# Designing a nanobody against a small bacterial zinc finger protein

The target is a small CPxCG-related zinc finger protein from bacteria, or possibly one domain of it. The site combines a helix, a nearby strand and the loops around them.

Target sequence: MNRIDRAFDTRPDLEREWLQDNTWCDACGEADLGMTSPYEYEQDGRIYVEGQCRRCGRQVRSEVKVENAG

The binder is a 123-residue nanobody, which starts as: QVQLQESGGGLVQAGSSLRLACAATGSTSRIGLMGWYRQAPGKQRGMVAIILTSGRTSYADSVKGRFTISRDNAKNTVYLQMNSLKPEDTATYYCHAASSRPSIPFYGEGYYWGQGTQVTVSS

Backbone model:
Amino acid sequence: MNRIDRAFDTRPDLEREWLQDNTWCDACGEADLGMTSPYEYEQDGRIYVEGQCRRCGRQVRSEVKVENAG
Amino acid sequence: QVQLQESGGGLVQAGSSLRLACAATGSTSRIGLMGWYRQAPGKQRGMVAIILTSGRTSYADSVKGRFTISRDNAKNTVYLQMNSLKPEDTATYYCHAASSRPSIPFYGEGYYWGQGTQVTVSS
């Protein structure tokens, strides 16, 4: 329910580029169209990067799941 | 899932070179970003270098001109050539990878970290 803002701009530049490019748009039915105006937040213990599809402008959201390699 | 294994760390004198390697195994077909981060005691983990599948690279200002990241996409292995090492380069170096996850309806990324390899540079 409540969102906790995260500082997307503190990520390294190529990581920000990867996150903005590596997207799925439900409206277009296509991967990797990219997003504009990325916004990072945490909700219910999950981290999301959200923006607008570069093709259609509809909302797209990616979950960033941190995995521990043992 | 992806497993990362670093190698190549050690103790060297200032001015020396080292080459780190990190091999990714498991579900590696969707890895699009690999890189190296480092952490000295009492400091936060910071980016050293990252490389995309395309070959595009980025470096921390403190290592530009001295360190070179490269990648063998066929082996899913990333390398860090560290030249002109300084005592301030002393840290645990962690391999990092990001891969896309084929989860529907929510697309996501998996971020992976290695266990770390120690680099110690004596004056």

Numbering is sequential along each chain and follows no antibody scheme. At the start, the nanobody's CDR1 and CDR2 loops meet the target helix around Leu14, Glu15 and Trp18, while CDR3 pairs with the target's backbone from Glu63 to Glu67.

Each round mutates the running best, and the mutations carry forward only if the result is favored. All structures and effects on binding here are computed judgments from a structure prediction model, with nothing measured.

## CDR1 and the strand pairing

Round 1 changes Leu33 to Val and Ser99 to Asp, and the pair scores below the starting design. Binder Leu33 rests against the target's Glu15 and Trp18, while Ser99 only grazes that tryptophan. The mutant cannot be placed reliably on the target, so its contacts are unknown, and neither mutation can be singled out.

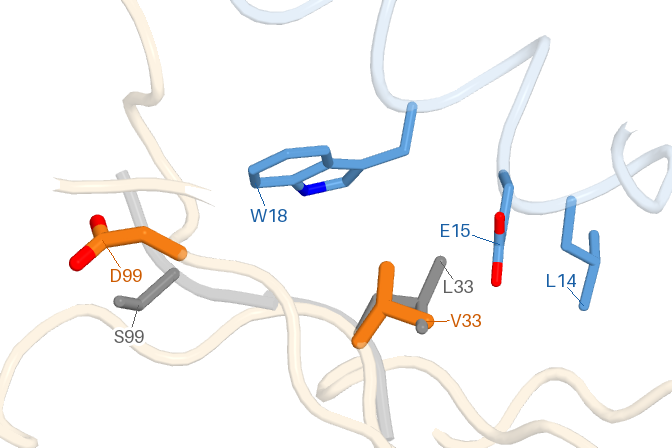
Leu33 to Val and Ser99 to Asp near target Leu14, Glu15 and Trp18, with old side chains gray, new ones orange and target residues blue. The close-ups each come from a single predicted structure, whose polar contacts are dashed; a bond that most other predictions lack is treated as absent in the text.

In round 2, Gly110 becomes Ile, and the modelled interface improves. Glycine has no side chain and hardly reaches the target's Lys65, whereas isoleucine lies against the target's Glu67. It probably helps by covering more surface beside the paired backbones. Ile110 is kept.

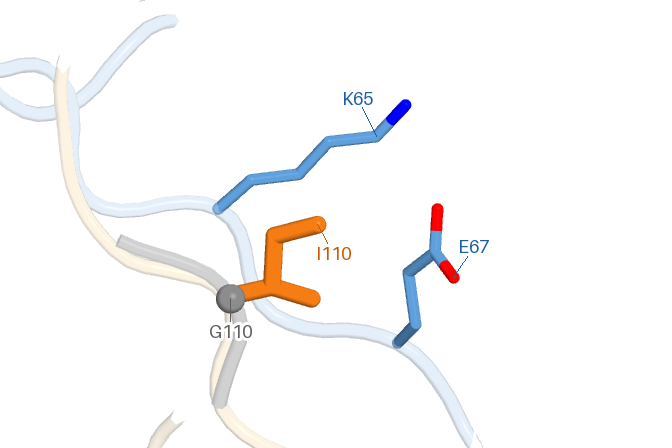
Gly110 to Ile, with target Lys65 and Glu67.

Round 3 mutates Leu33 to Lys and scores far below the running best. Again the prediction yields no dependable arrangement. Lysine might seem a natural partner for the target's Glu15, but the leucine also touches target Trp18, and this spot may be too enclosed for a charge.

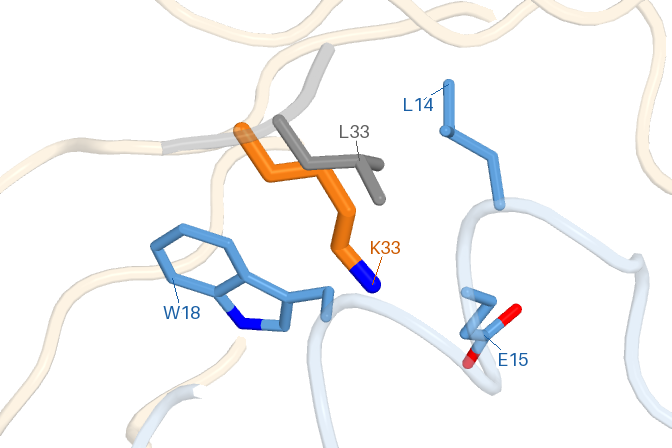
Leu33 to Lys, beside target Leu14, Glu15 and Trp18.

## Around the helix's glutamates

Round 4, Arg56 to Met, scores about level with the running best, so arginine stays. A salt bridge to the target's Glu17 gives way to nonpolar contact with its Leu14, and binder Leu52 loses touch with target Trp18. The gain and losses may simply cancel.

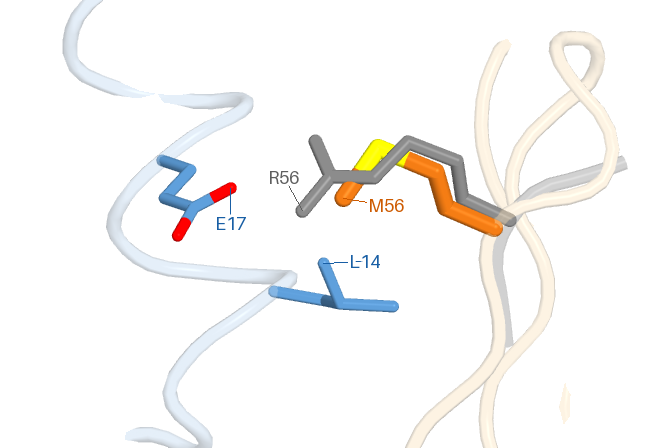
Arg56 to Met, with target Leu14 and Glu17.

Round 5 combines Ser58 to Gly with Tyr111 to Lys, and the calculation disfavors it. Gly58 gives up most of the contact with target Leu14. Lys111 keeps the backbone pairing and replaces a hydrogen bond to target Glu15 with a salt bridge, but it also sits near the target's positive Arg11. Binder Glu109 meanwhile ends up near target Glu15. Lost packing and repulsion between like charges could both contribute.

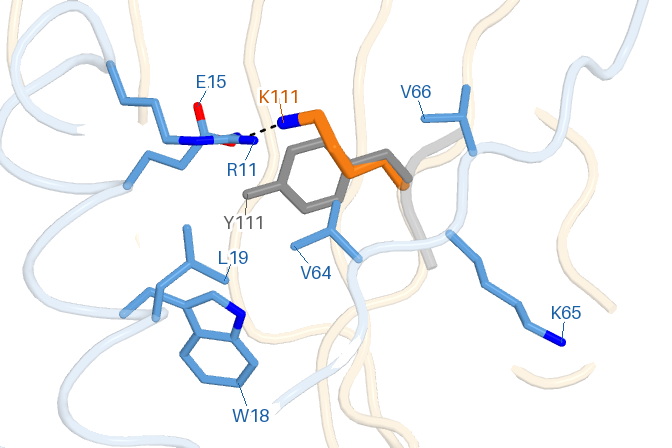
Tyr111 to Lys, among target Arg11, Glu15, Val64 and Val66.

## CDR3 between helix and strand

Round 6 takes Tyr107 to Gly, and the modelled interface is about as good as before. The tyrosine lies along the target's Asn22, Thr23 and Trp24 and hydrogen bonds to partners including target Asp32, while glycine makes only glancing contact. The contacts do not explain why losing so much costs so little. The running best keeps Tyr107.

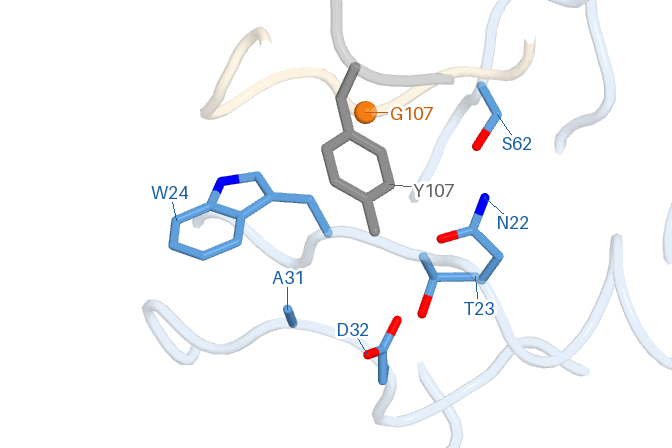
Tyr107 to Gly, with target Asn22, Thr23, Trp24 and Asp32.

In round 7, Glu109 becomes Phe, and the design scores far above the running best. Glutamate hydrogen bonds to the target's Asn22 but holds a charge against its hydrophobic Trp18 and Leu19. Phenylalanine touches those same residues, reaches target Ser62 and Val64, and preserves the backbone bonds to target Glu63 and Lys65. Binder Phe106 also gains contact with Glu63. A nonpolar ring likely suits this pocket because it is much easier to remove from water than a carboxylate. Phe109 carries forward.

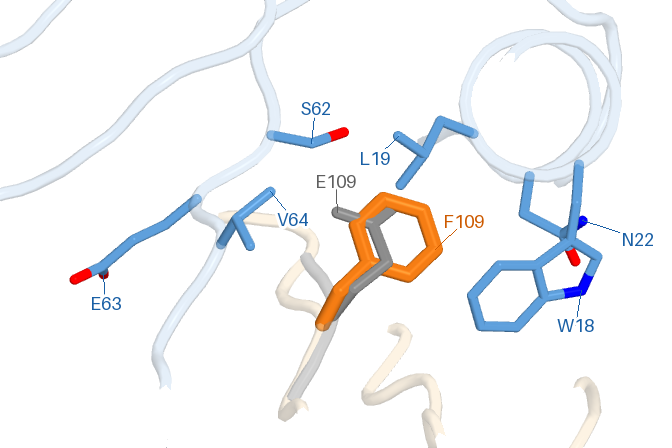
Glu109 to Phe, among target Trp18, Leu19, Asn22, Ser62 and Val64.

Round 8 changes Tyr111 to Trp, and the modelled interface deteriorates sharply. Tryptophan retains the hydrogen bond to target Glu15 and the backbone pairing, and adds contact with target Trp18 and Leu19. However, binder Leu52 parts from Trp18, and binder Arg101 approaches the target's like-charged Lys65. The larger ring may disturb the fit, though the contacts do not account for so large a drop.

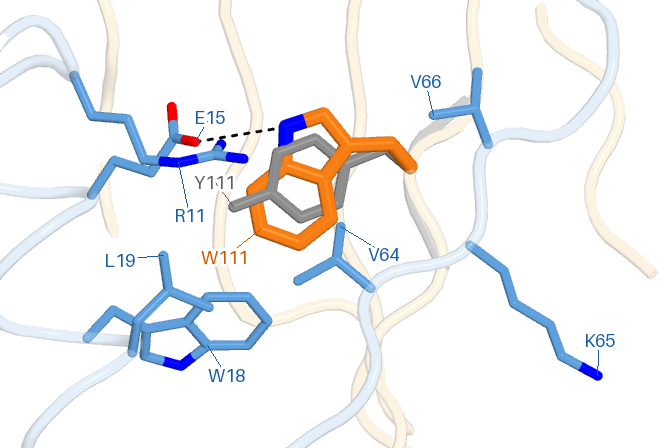
Tyr111 to Trp, with target Glu15, Trp18, Leu19, Val64 and Val66.

Phe109 to Trp, in round 9, scores below the running best. The new ring extends to the target's Val49 and hydrogen bonds to the backbone of its Asn22, while binder Phe106 loses contact with target Glu63. Phenylalanine may already fill the pocket, so that extra bulk comes at its neighbors' expense.

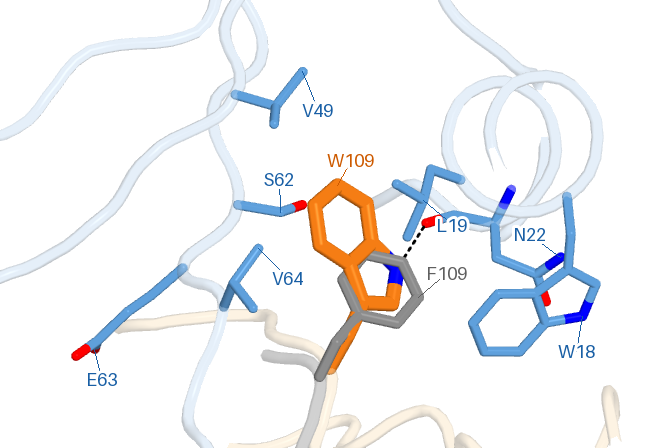
Phe109 to Trp, with target Trp18, Leu19, Asn22 and Val49.

Round 10 mutates Tyr107 to Arg, which the calculation favors. Arginine gives up the target's Asn22, Thr23 and Asp32, but stays against its Trp24, keeps the backbone bond to its Glu63 and forms a salt bridge with its Asp26. Binder Phe109 slips away from target Val64. Since removing the tyrosine made little difference earlier, the new charge pair is a plausible source of the gain. Arg107 joins the running best.

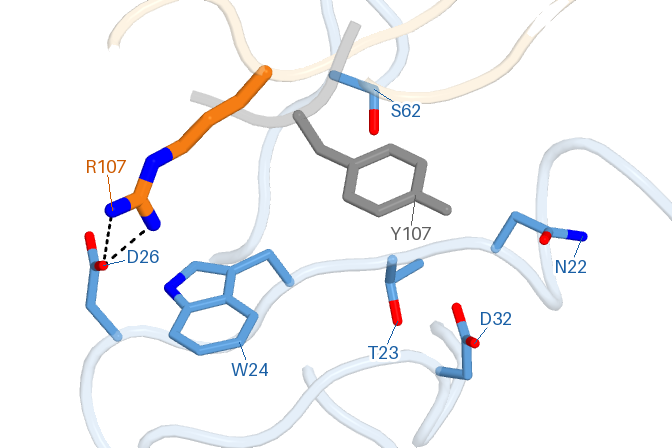
Tyr107 to Arg, near target Trp24, Asp26 and Asp32.

## The Trp18 surface and the strand's end

Round 11 pairs Leu33 to Glu with Phe109 to Tyr, and the modelled interface deteriorates. Glu33 still touches the target's Glu15 and Trp18, but now sets one acid beside another. Tyr109 retains the ring's packing and adds hydrogen bonds to target Ser62 and the backbone of target Leu19 and Asn22. Repulsion at Glu33 is a reasonable suspect, although this round does not isolate it.

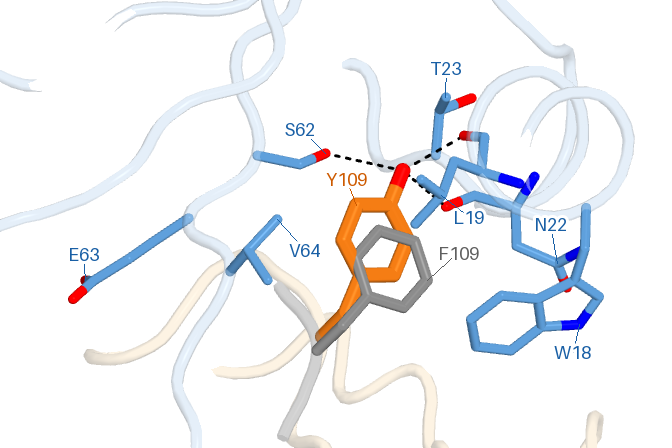
Phe109 to Tyr, with target Trp18, Leu19, Asn22 and Ser62.

Round 12 turns Phe109 back to Glu and scores far below the running best. Glutamate regains its hydrogen bond to target Asn22, and binder Arg101 forms a salt bridge with target Glu63. Yet contact with target Ser62 disappears, and binder Leu33 and Leu52 both come away from target Trp18. The polar gains apparently cannot replace the ring.

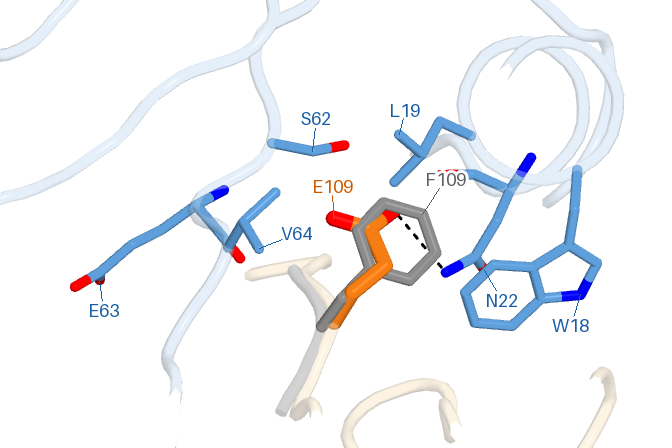
Phe109 to Glu, among target Trp18, Leu19, Asn22 and Ser62.

In round 13, Leu52 to Tyr and Ile110 to Lys are together strongly disfavored. Tyr52 still meets the target's Leu14 and Trp18 and adds a hydrogen bond to the Leu14 backbone. Lys110 adds a salt bridge to target Glu67. These look like gains, so the contacts leave the result unexplained.

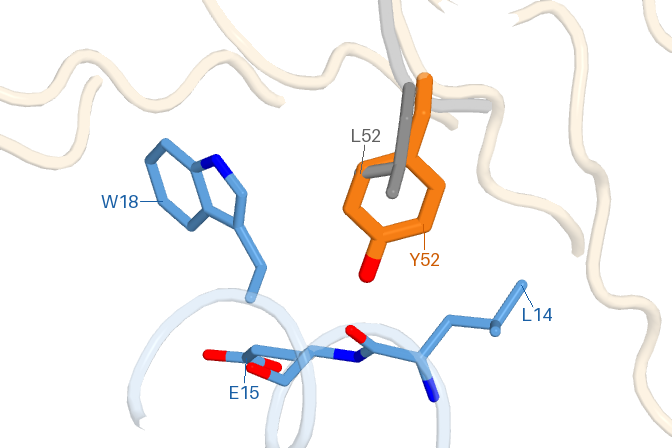
Leu52 to Tyr, beside target Leu14, Glu15 and Trp18.

Round 14 changes Phe109 to Tyr and Ile110 to Arg, and scores about the same as the running best. Tyr109 adds hydrogen bonds to the target backbone at Leu19 and Asn22. Arg110 forms a salt bridge with target Glu67 but lies near the positive target Lys65. Neither mutation is kept. Their tolerance hints that Tyr52 and Glu33 were the liabilities in rounds 13 and 11, though opposing effects could be cancelling here.

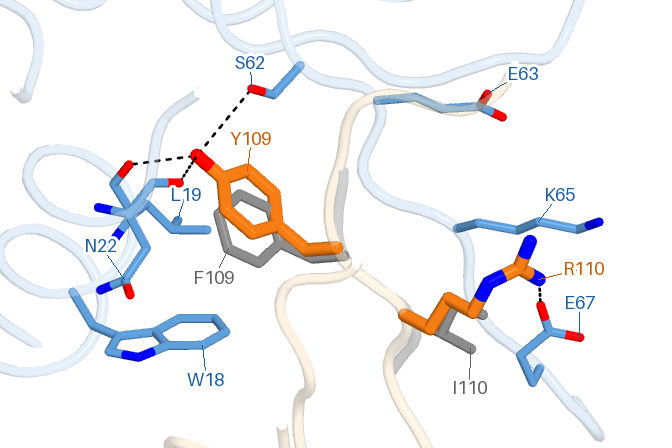
Phe109 to Tyr and Ile110 to Arg, with target Leu19, Asn22, Lys65 and Glu67.

## The start of the helix and the loop beyond it

Round 15 brings Ser58 to Gln and Ile104 to Glu, and the modelled interface improves. In the running best, Ser58 touches only target Leu14. The longer glutamine spans target Pro12, Asp13 and Leu14 and hydrogen bonds to the backbone of the latter two, where a helix's first turn typically leaves groups unpaired. Binder position 104 has no consistent target contact before or after, making Gln58 the likelier contributor, though that is unproven. Both mutations carry forward.

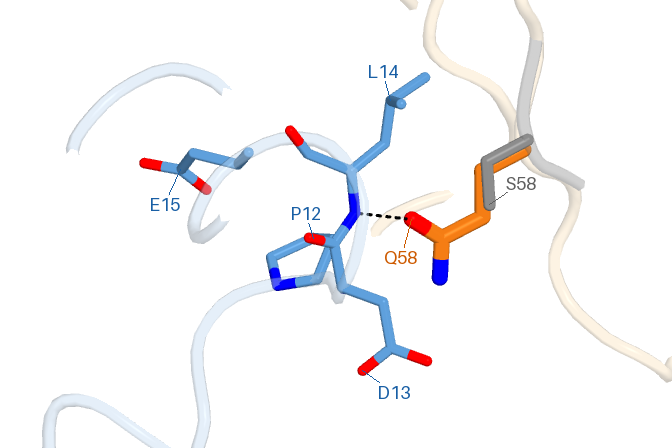
Ser58 to Gln, with target Pro12, Asp13 and Leu14.

With Arg56 to Tyr in round 16, the calculation shows no real preference. Tyrosine keeps the contact with target Leu14 and drops the salt bridge to target Glu17. As with methionine, that bridge seems dispensable. Arg56 remains.

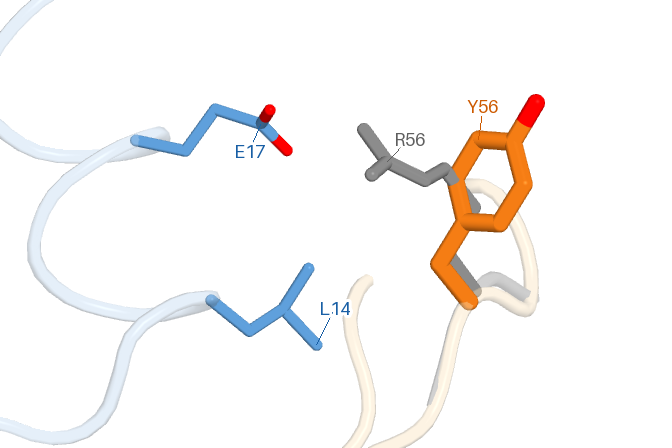
Arg56 to Tyr, beside target Leu14 and Glu17.

Round 17 mutates Pro102 to Phe and Pro105 to Asp, and scores above the running best. Neither proline has a lasting contact with the target, nor does Asp105, but Phe102 settles against target Asn22, Thr23 and Trp24. Binder Ser100 loses contact with target Trp18, and binder Tyr111 loses a hydrogen bond to target Arg11. The gain could come from the new ring, from a loop freed of two prolines, or from both. The pair is kept.

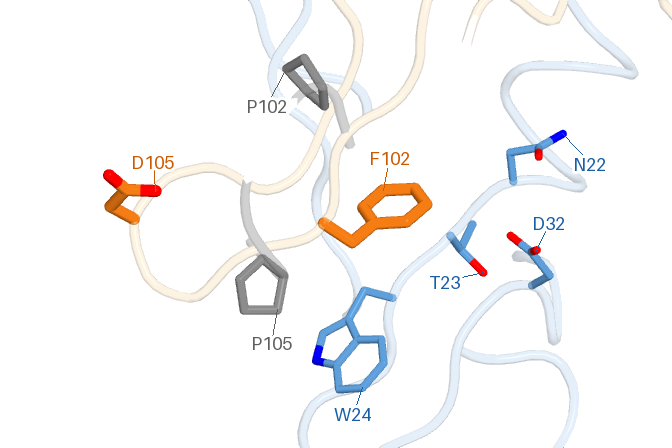
Pro102 to Phe and Pro105 to Asp near target Asn22, Thr23 and Trp24, with the old binder laid onto the new pose.

Round 18 combines Gln58 to Ser with Phe109 to Asp and is disfavored. Serine surrenders the hydrogen bonds to the backbone of target Asp13 and Leu14. Aspartate puts a charge against target Trp18 and Leu19 and no longer reaches target Asn22 or Ser62. Either change could account for the decline.

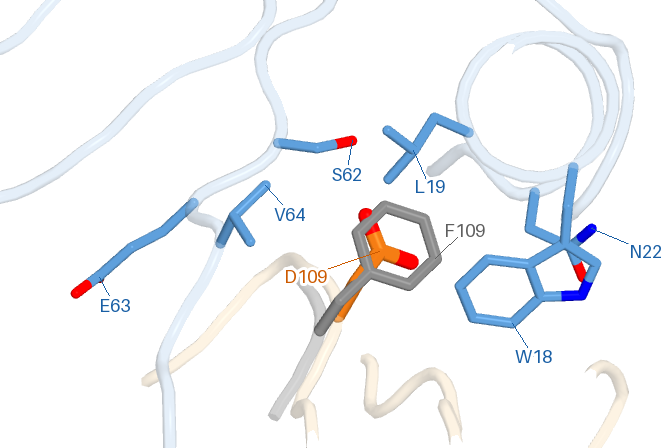
Phe109 to Asp, with target Trp18, Leu19, Asn22 and Ser62.

## The whole interface

The overall best is the design from round 17, which scores far above the start and has a confidently predicted interface. It carries Ser58 to Gln, Pro102 to Phe, Ile104 to Glu, Pro105 to Asp, Tyr107 to Arg, Glu109 to Phe and Gly110 to Ile.

Final sequence: QVQLQESGGGLVQAGSSLRLACAATGSTSRIGLMGWYRQAPGKQRGMVAIILTSGRTQYADSVKGRFTISRDNAKNTVYLQMNSLKPEDTATYYCHAASSRFSEDFRGFIYYWGQGTQVTVSS

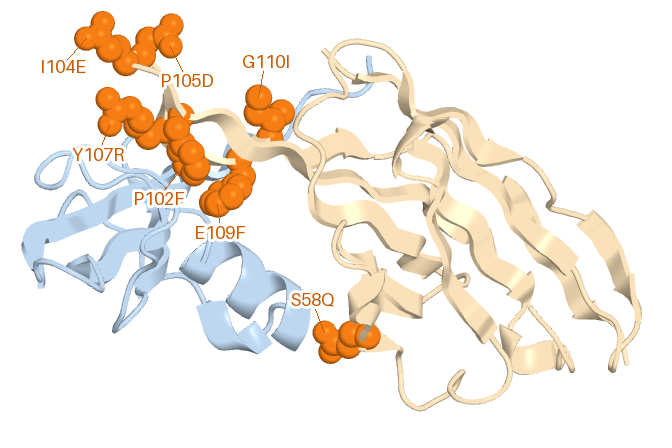
The final complex, with the target pale blue, the binder pale orange and side chains that differ from the start as orange spheres.

The predictions favor a binder whose positions 107, 109 and 111 pair with the target backbone at Glu63, Lys65 and Glu67. The clearest preference is for phenylalanine at 109, against target Trp18 and Leu19, with tyrosine apparently tolerated. Around it, they favor arginine at 107 facing target Asp26, isoleucine over glycine at 110, and tyrosine at 111 beside target Glu15.

Along the helix, the best design keeps leucines at binder positions 33 and 52, while 56 accepts arginine, methionine or tyrosine. Binder Gln58 at the helix's start and Phe102 beside target Trp24 belong to favored designs, though each arrives with a second mutation.

The calculations argue against an acid at binder position 109 and tryptophan at 109 or 111. Every design that replaces Leu33 is also disfavored, as are the double mutants containing Tyr52 or Lys111. On this target, predicted binding seems to depend more on side chains of the right size and polarity than on simply adding hydrogen bonds and salt bridges.